# Side-chain changes in a nanobody against a FeoC-like regulator

The starting design is a nanobody modelled against a FeoC-like transcriptional regulator from Chromatiaceae, resting on a largely helical site.

Target sequence: MLADVRAYLRERPLASLQDIALHLKVPPEVAQELCAVWVRKGRAERIDCASGCANCQLCQGPPAELYRWRD

Starting nanobody: QVQLVESGGGLVQPGGSLRLSCAASGFTVSNYGLAWFRQAPGKEREGVSWLLNKGDSPTYVDSVKDRFTISRHNANNTVYLQMNMLKPEDTAIYYCAAYDVSSRSSPDADDDYWGQGTQVTVSS

Co-folded model of the target and the binder:
């Protein structure tokens, strides 16, 4: 589970929570907890793009909870 | 040394019930996120149920919702999966899994712990 999240995030510059959940074939709540583990370890960054995020340069699509791996 | 050992599998008729047990050693289940997975013959392993570490409600895939119940019993360091109204499509090897959600892990630790599995067969 944790290693699958790391591998998925390392293969791409950015991923949404929904895409991570679909890749892992788990409910979004589970994917969120797994991603939160990597964020607490300092190895992933959470980018929260709410509706109306005018100053969020990484939020160029629909509102989403985004993650990226930090080497 | 960390171990997860599943038990309670077997042969049961459609509509029947089983309770799976997962005994943990080498760690305390209350400090871990916990899950049950299953793998049917010729299929990929799929998640069934999760008990998230923050004490939130148990989570299930839709196909088992209202039929399966995940629980944790800290006194005996064991995770359970109560399976009711079993169907032939529930036939699989069931695996218990644990993942470390603590901040005490090293930054690069990615340990998931898995049991060896227990067979559940639902057949008329």
């Amino acid at each position: 589970m944790l290693a699958d999240v790391r591998a998925y995030l390392r293969e791409r510059p950015l991923a949404s929570l929904q895409d991570i959940a679909l890749h892992l074939k788990v409910p979004p709540e589970v994917a969120q907890e797994l991603c939160a583990v990597w964020v607490r370890k300092g190895r992933a960054e959470r980018i929260d793009c709410a509706s109306g995020c005018a100053n969020c340069q990484l939020c160029q699509g629909p509102p989403a909870e985004l993650y990226r791996w930090r080497d | 040394q960390v171990q997860l050992v599943e038990s309670g599998g077997g042969l049961v008729q459609p509509g029947g019930s089983l309770r799976l047990s997962c005994a943990a050693s080498g760690f305390t289940v209350s400090n871990y996120g916990l899950a049950w997975f299953r793998q049917a013959p010729g299929k990929e392993r799929e998640g069934v149920s999760w008990l998230l570490n923050k004490g939130d409600s148990p989570t299930y895939v839709d196909s088992v919702k209202d039929r399966f119940t995940i629980s944790r019993h800290n006194a005996n360091n064991t995770v359970y999966l109560q399976m009711n109204m079993l169907k032939p499509e529930d036939t699989a090897i069931y695996y218990c899994a644990a993942y470390d959600v603590s901040s005490r892990s090293s930054p690069d630790a990615d340990d998931d712990y898995w049991g060896q599995g227990t067979q559940v067969t639902v057949s008329s």

Numbering runs sequentially along each chain, without an antibody scheme. In CDR2, Trp50, Leu52 and Thr59 cover the target from Val26 to Glu33. In CDR3, Tyr99 and Asp112 meet the target's N-terminus, while Asp108 and Asp110 form salt bridges with target Arg43 and Arg6. Framework Phe37 touches target Met1, and Glu44 pairs with target Lys25.

All structures and effects on binding here are computed, reflecting a prediction model's assessment of the interface and no measurement. Each mutant is built on and compared with the running best, initially the starting design. Changed residues always belong to the nanobody.

## Mutant 1

Changing asparagine 53 to lysine and serine 103 to glycine is predicted to be advantageous. In CDR2, Lys53 keeps the backbone hydrogen bond to target Glu33. In CDR3, Gly103 grazes target Val37, Arg40 and Lys41, where serine had no stable contact, though Val101 leaves target Val37. Glycine may let the loop settle closer, but the contributions cannot be separated. Both changes enter the running best.

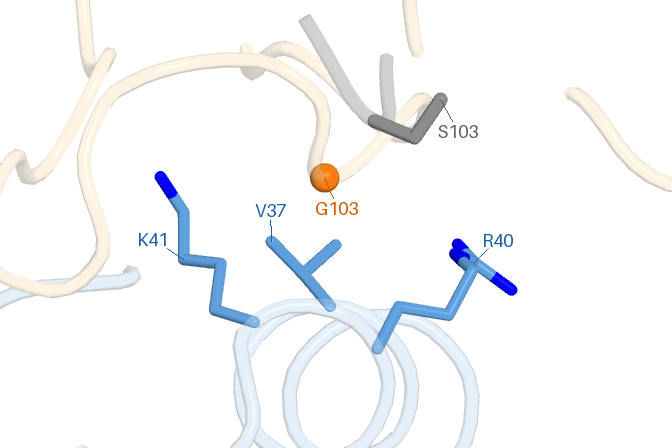
Serine 103 to glycine near target Val37, Arg40 and Lys41, with the old side chain gray, the new orange and target residues blue. Each close-up shows one of several predicted models, with close polar atoms joined by dashes; the text goes by what most predictions agree on, which may be fewer bonds.

## Mutant 2

Glycine 103 to proline with aspartate 112 to serine is expected to hurt. Pro103 rests against target Arg40, but Ser112 loses aspartate's hydrogen bonds to the backbone of target Met1, Leu2 and Ala3. A looser hold on the N-terminus or a stiffer loop could be responsible.

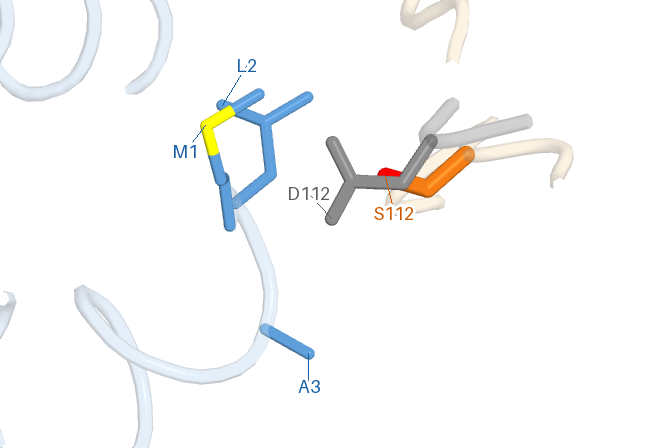
Aspartate 112 to serine beside target Met1, Leu2 and Ala3.

## Mutant 3

Serine 102 to isoleucine and glycine 103 to aspartate are together predicted to be damaging. Both positions lose their light contact around target Arg40, and Ser105 loses its hydrogen bond to target Lys41. The larger side chains may displace this stretch of CDR3.

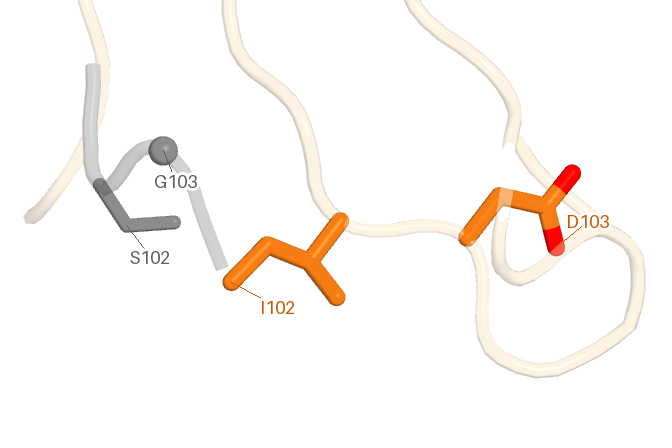
Serine 102 to isoleucine and glycine 103 to aspartate, with the old binder overlaid on the new pose and no target residue near enough to draw.

## Mutant 4

Replacing aspartate 100 with glutamate and glycine 103 with tyrosine is expected to hurt. The longer Glu100 forms a salt bridge with target Lys41, and Tyr103 lies against target Arg40. However, Val101 loses its backbone hydrogen bond to that arginine and Tyr99 leaves target Leu2, suggesting a cost to the loop's fit.

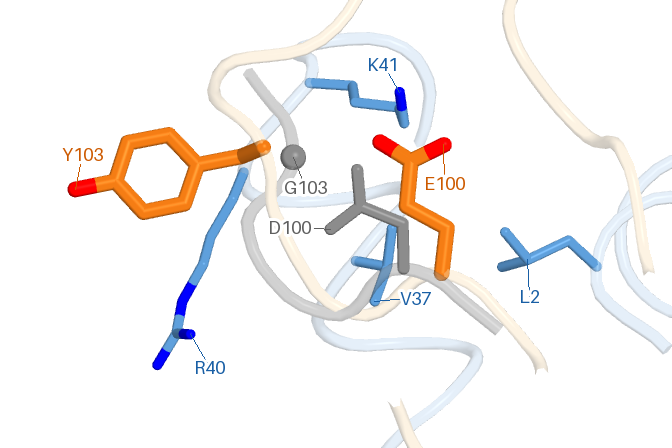
Aspartate 100 to glutamate and glycine 103 to tyrosine, with target Leu2, Val37, Arg40 and Lys41.

## Mutant 5

Lysine 54 to histidine plus serine 106 to tryptophan is predicted to be severely damaging. The original residues made backbone hydrogen bonds to target Glu33 and Lys41, respectively. The mutant cannot be placed reliably on the target, so contacts cannot explain the result.

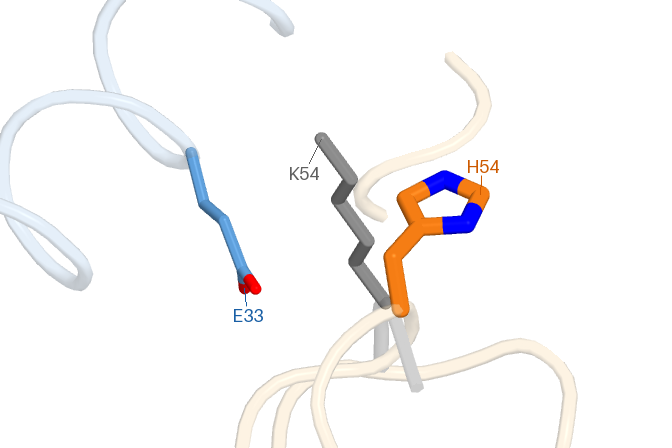
Lysine 54 to histidine, with target Glu33.

## Mutant 6

The prediction for tyrosine 99 to phenylalanine with aspartate 108 to asparagine is a damaging one. Lacking the hydroxyl, Phe99 loses the hydrogen bond to target Glu33, as well as contact with target Leu2. Neutral Asn108 reduces the salt bridge with target Arg43 to a hydrogen bond. Lys53 trades its backbone bond to target Glu33 for a salt bridge, apparently without compensating.

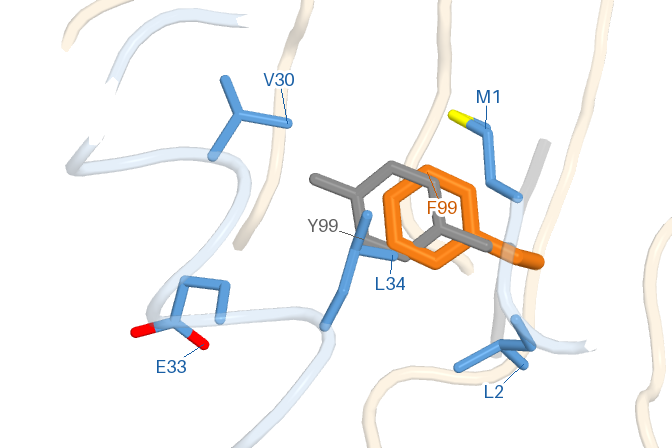
Tyrosine 99 to phenylalanine among target Met1, Leu2, Val30, Glu33 and Leu34.

## Mutant 7

Changing leucine 52 to serine and aspartate 108 to arginine is expected to hurt. Leucine covered target Glu29, Val30 and Glu33, whereas the small serine only brushes Glu33. Arg108 puts a positive charge beside target Arg43, probably turning attraction into repulsion.

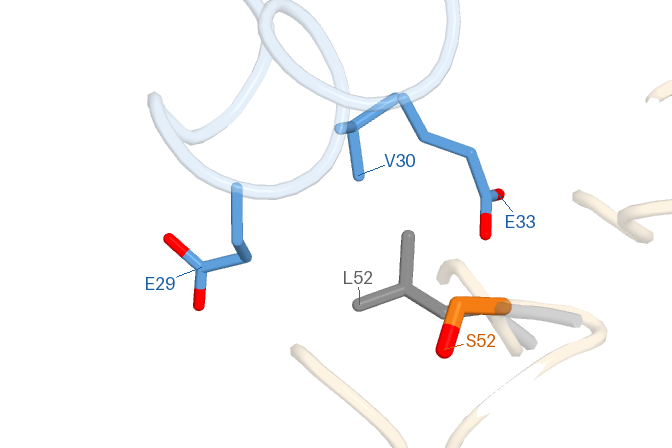
Leucine 52 to serine beside target Glu29, Val30 and Glu33.

## Mutant 8

Glycine 103 to arginine, combined with serine 105 to lysine, is predicted to be damaging. Arg103 only skims target Arg40. Lys105 loses serine's hydrogen bond to target Lys41, and the backbone bonds from Ser106 and Ala109 to that lysine also disappear. Added positive charge plausibly suits this basic patch poorly.

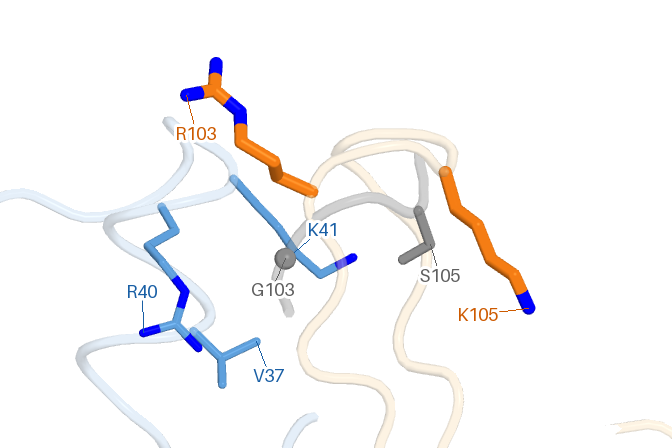
Glycine 103 to arginine and serine 105 to lysine, with target Val37, Arg40 and Lys41.

## Mutant 9

Together, glycine 103 to tryptophan and aspartate 110 to methionine are expected to hurt. Trp103 leans on target Arg40. Met110 still contacts target Ala3, Arg6 and Trp38 but cannot form the salt bridge, and Asp108 loses its backbone bond to target Arg6. Since every replacement of Gly103 has accompanied a setback, tryptophan alone could be the cause.

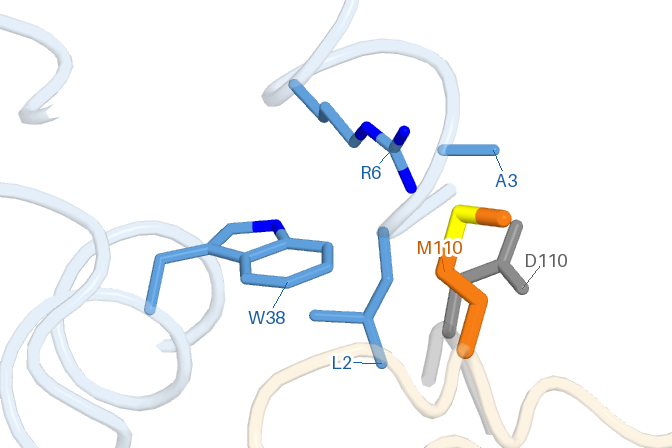
Aspartate 110 to methionine among target Leu2, Ala3, Arg6 and Trp38.

## Mutant 10

Tyrosine 99 to phenylalanine with aspartate 112 to threonine is predicted to be damaging. Phe99 again lacks the hydrogen bond to target Glu33, and the Lys53 backbone bond to that residue goes too. Thr112 retains just a faint contact with target Leu2, giving up the N-terminal hydrogen bonds with little in return.

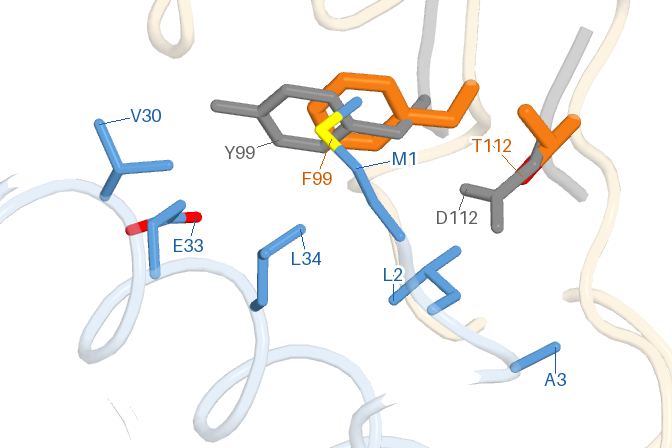
Tyrosine 99 to phenylalanine and aspartate 112 to threonine, with target Met1, Leu2, Ala3, Glu33 and Leu34.

## Mutant 11

Substituting leucine 52 with phenylalanine and tyrosine 99 with tryptophan is expected to hurt. Phe52 keeps target Val30 and Glu33 but misses Glu29, while Trp99 keeps target Met1, Leu2 and Leu34 but misses Glu33. Lys53 and Lys54 also lose their backbone bonds to target Glu33, so the larger rings may unseat CDR2.

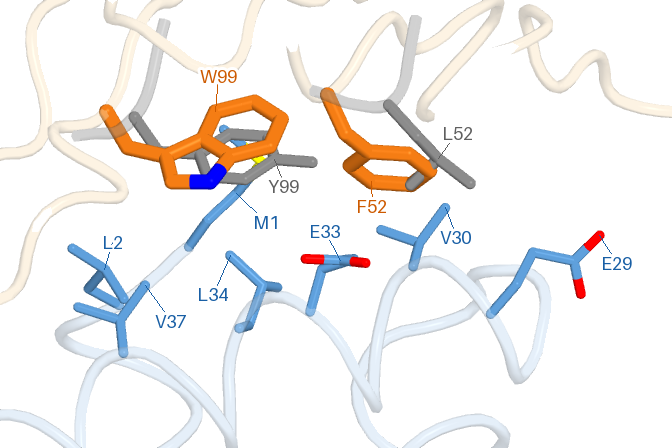
Leucine 52 to phenylalanine and tyrosine 99 to tryptophan, with target Met1, Leu2, Glu29, Val30, Glu33 and Leu34.

## Mutant 12

Changing both leucine 52 and aspartate 110 to asparagine is predicted to be highly damaging. This removes a hydrophobic side chain from beside target Val30 and the charge that paired with target Arg6. No dependable binding arrangement emerges, leaving the cause uncertain.

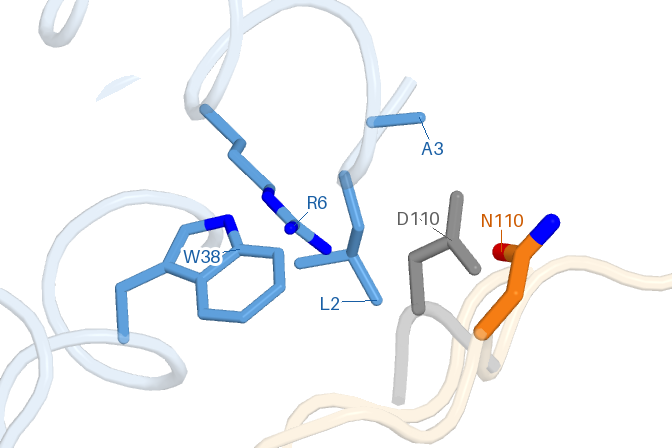
Aspartate 110 to asparagine, with target Leu2, Ala3, Arg6 and Trp38.

## Mutant 13

Tyrosine 99 to leucine alongside aspartate 112 to methionine is expected to hurt. Leu99 loses the hydrogen bond to target Glu33 and scarcely reaches target Leu34. Met112 contacts only target Met1, without aspartate's hydrogen bonds. Every replacement of Tyr99 has lost the Glu33 bond, suggesting that its hydroxyl matters.

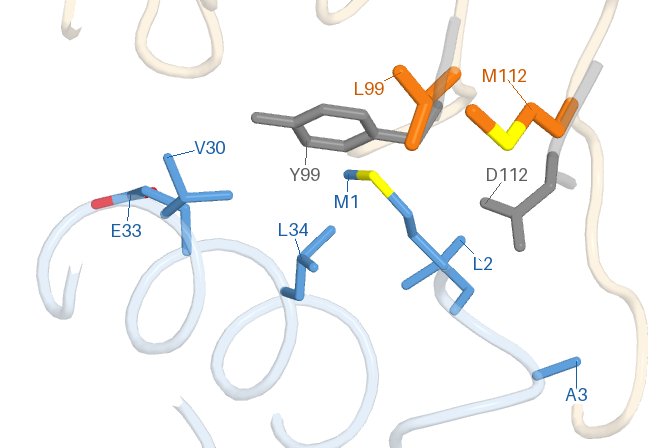
Tyrosine 99 to leucine and aspartate 112 to methionine, with target Met1, Leu2, Ala3, Glu33 and Leu34.

## Mutant 14

Leucine 52 to serine with lysine 54 to arginine is predicted to be damaging. Ser52 again leaves target Glu29 and Val30. Arg54 preserves the positive charge but loses the backbone hydrogen bond to target Glu33, so charge alone seems insufficient to hold CDR2 here.

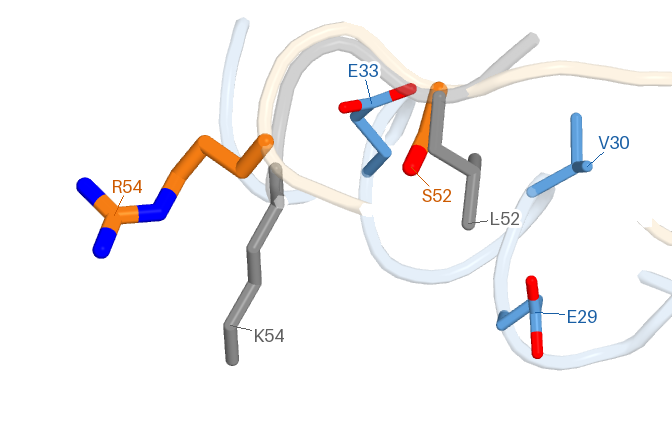
Leucine 52 to serine and lysine 54 to arginine, with target Glu29, Val30 and Glu33.

## Mutant 15

Aspartate 110 to asparagine and aspartate 112 to leucine are expected to hurt badly. The pair removes the acidic groups that engaged target Arg6 and the N-terminal backbone, and the modelled complex is too uncertain to interpret. Both mutants containing Asn110 behave this way, though neither isolates it.

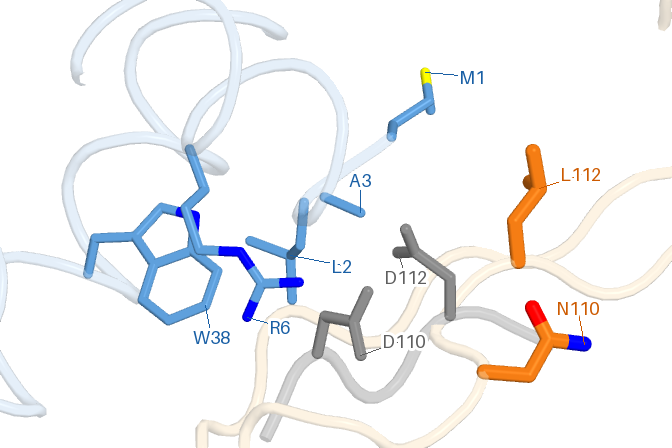
Aspartate 110 to asparagine and aspartate 112 to leucine, with target Met1, Leu2, Ala3, Arg6 and Trp38.

## Mutant 16

Changing glycine 55 to aspartate and proline 58 to threonine is expected to help. Neither CDR2 position has a stable target contact before or after. Elsewhere, Lys54 gains a hydrogen bond to target Gln32 and Val101 regains target Val37, while Leu52 leaves target Val30. The benefit may be indirect, through loop shape. Both changes join the running best.

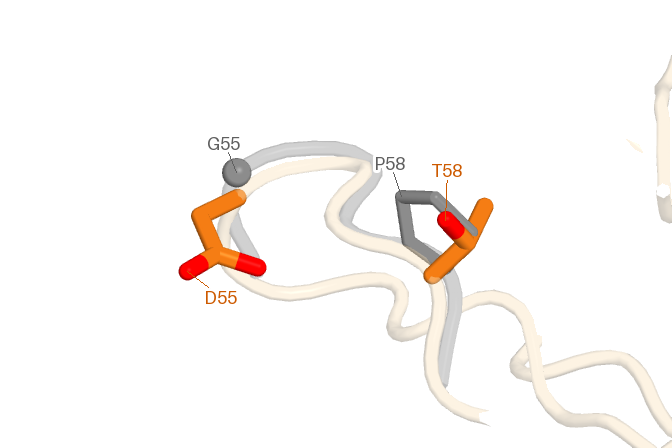
Glycine 55 to aspartate and proline 58 to threonine, with no target residue near enough to draw.

## Mutant 17

Leucine 52 to serine paired with valine 101 to leucine is predicted to be strongly damaging. Ser52 hydrogen-bonds to target Glu33, but Lys53 and Lys54 lose their backbone bonds to it, and Lys54 releases target Gln32. Leu101 keeps valine's contacts with target Glu33 and Val37 but loses the backbone bond to Arg40. Both loops appear to be disturbed.

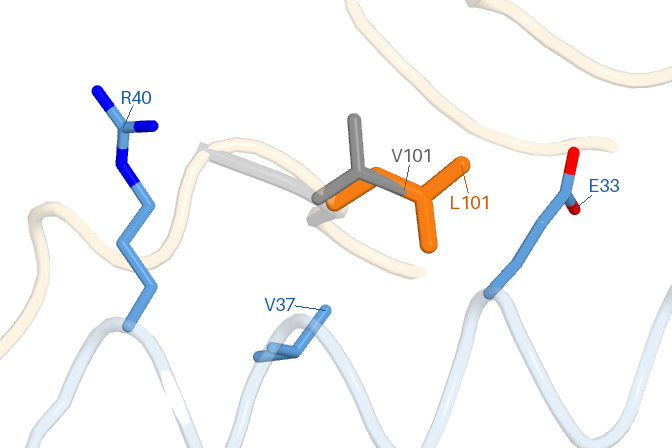
Valine 101 to leucine beside target Glu33, Val37 and Arg40.

## Mutant 18

Threonine 59 to tyrosine with aspartate 110 to leucine is predicted to be tolerated, with little net effect. Tyr59 lies against target Pro27 and Glu29, losing threonine's hydrogen bond to the latter. Leu110 keeps target Leu2, Ala3 and Trp38 but gives up Arg6. That salt bridge therefore seems dispensable here, although the changes may offset each other. Neither is carried forward.

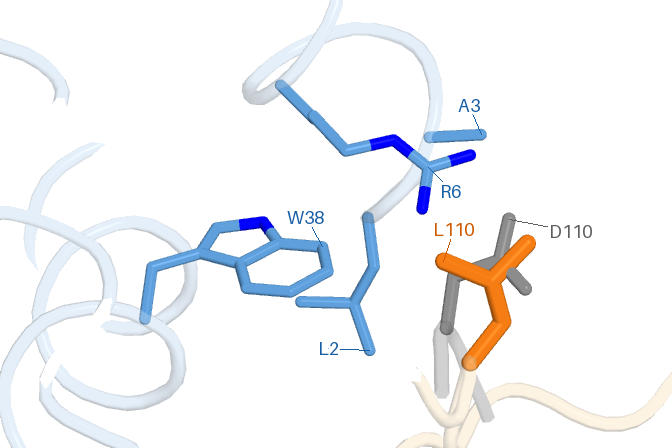
Aspartate 110 to leucine among target Leu2, Ala3, Arg6 and Trp38.

## Mutant 19

Asparagine 31 to threonine and aspartate 112 to tyrosine are predicted to be advantageous. Position 31, in CDR1, makes no lasting target contact in either form. Tyr112 gives up the N-terminal hydrogen bonds but spans target Met1, Leu2 and Leu34, while Tyr99 withdraws from the first two. The ring may fill this hydrophobic patch better than serine, threonine, methionine or leucine, though a contribution from Thr31 cannot be excluded. Both changes are kept.

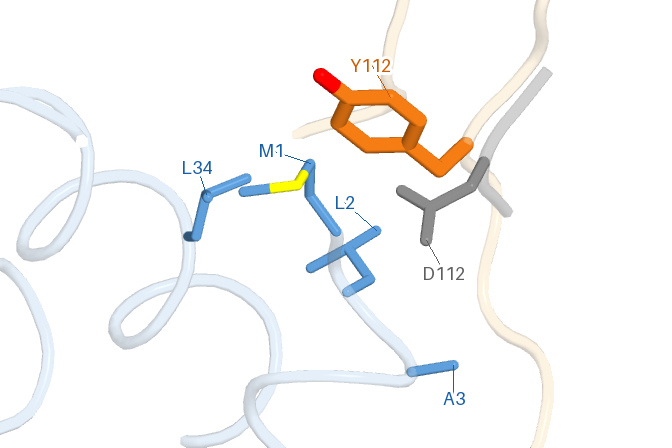
Aspartate 112 to tyrosine among target Met1, Leu2, Ala3 and Leu34.

## What the target favors

Mutant 19 is the best design overall, carrying Thr31, Lys53, Asp55, Thr58, Gly103 and Tyr112. Its predicted binding is much better than that of the starting design, and its modelled interface is moderately confident.

Final nanobody: QVQLVESGGGLVQPGGSLRLSCAASGFTVSTYGLAWFRQAPGKEREGVSWLLKKDDSTTYVDSVKDRFTISRHNANNTVYLQMNMLKPEDTAIYYCAAYDVSGRSSPDADDYYWGQGTQVTVSS

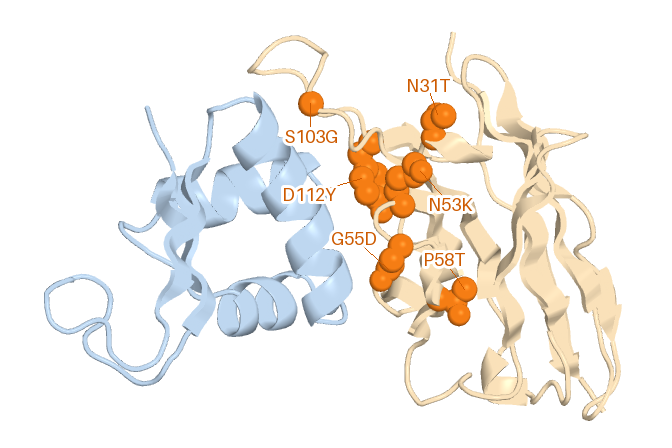
The final complex, with the target pale blue, the binder pale orange and side chains that differ from the start as orange spheres.

Because changes came in pairs, individual preferences remain inferences. The predictions favor hydrophobic cover of target Val26, Pro27 and Val30 by Trp50 and Leu52, and of target Met1, Leu2 and Leu34 by Tyr112. Target Glu33 appears best held by the Tyr99 hydroxyl and the backbones of Lys53 and Lys54.

Around target Arg40, Lys41 and Arg43, the predictions favor a compact, acidic CDR3: valine at 101, glycine at 103, serines at 105 and 106, and aspartates at 108 and 111. Position 110 suits aspartate paired with target Arg6, or possibly leucine against target Trp38.

The predictions argue against added bulk at 103, positive charge facing the basic patch, replacement of Leu52 or Tyr99, asparagine at 110, and small polar or aliphatic side chains at 112.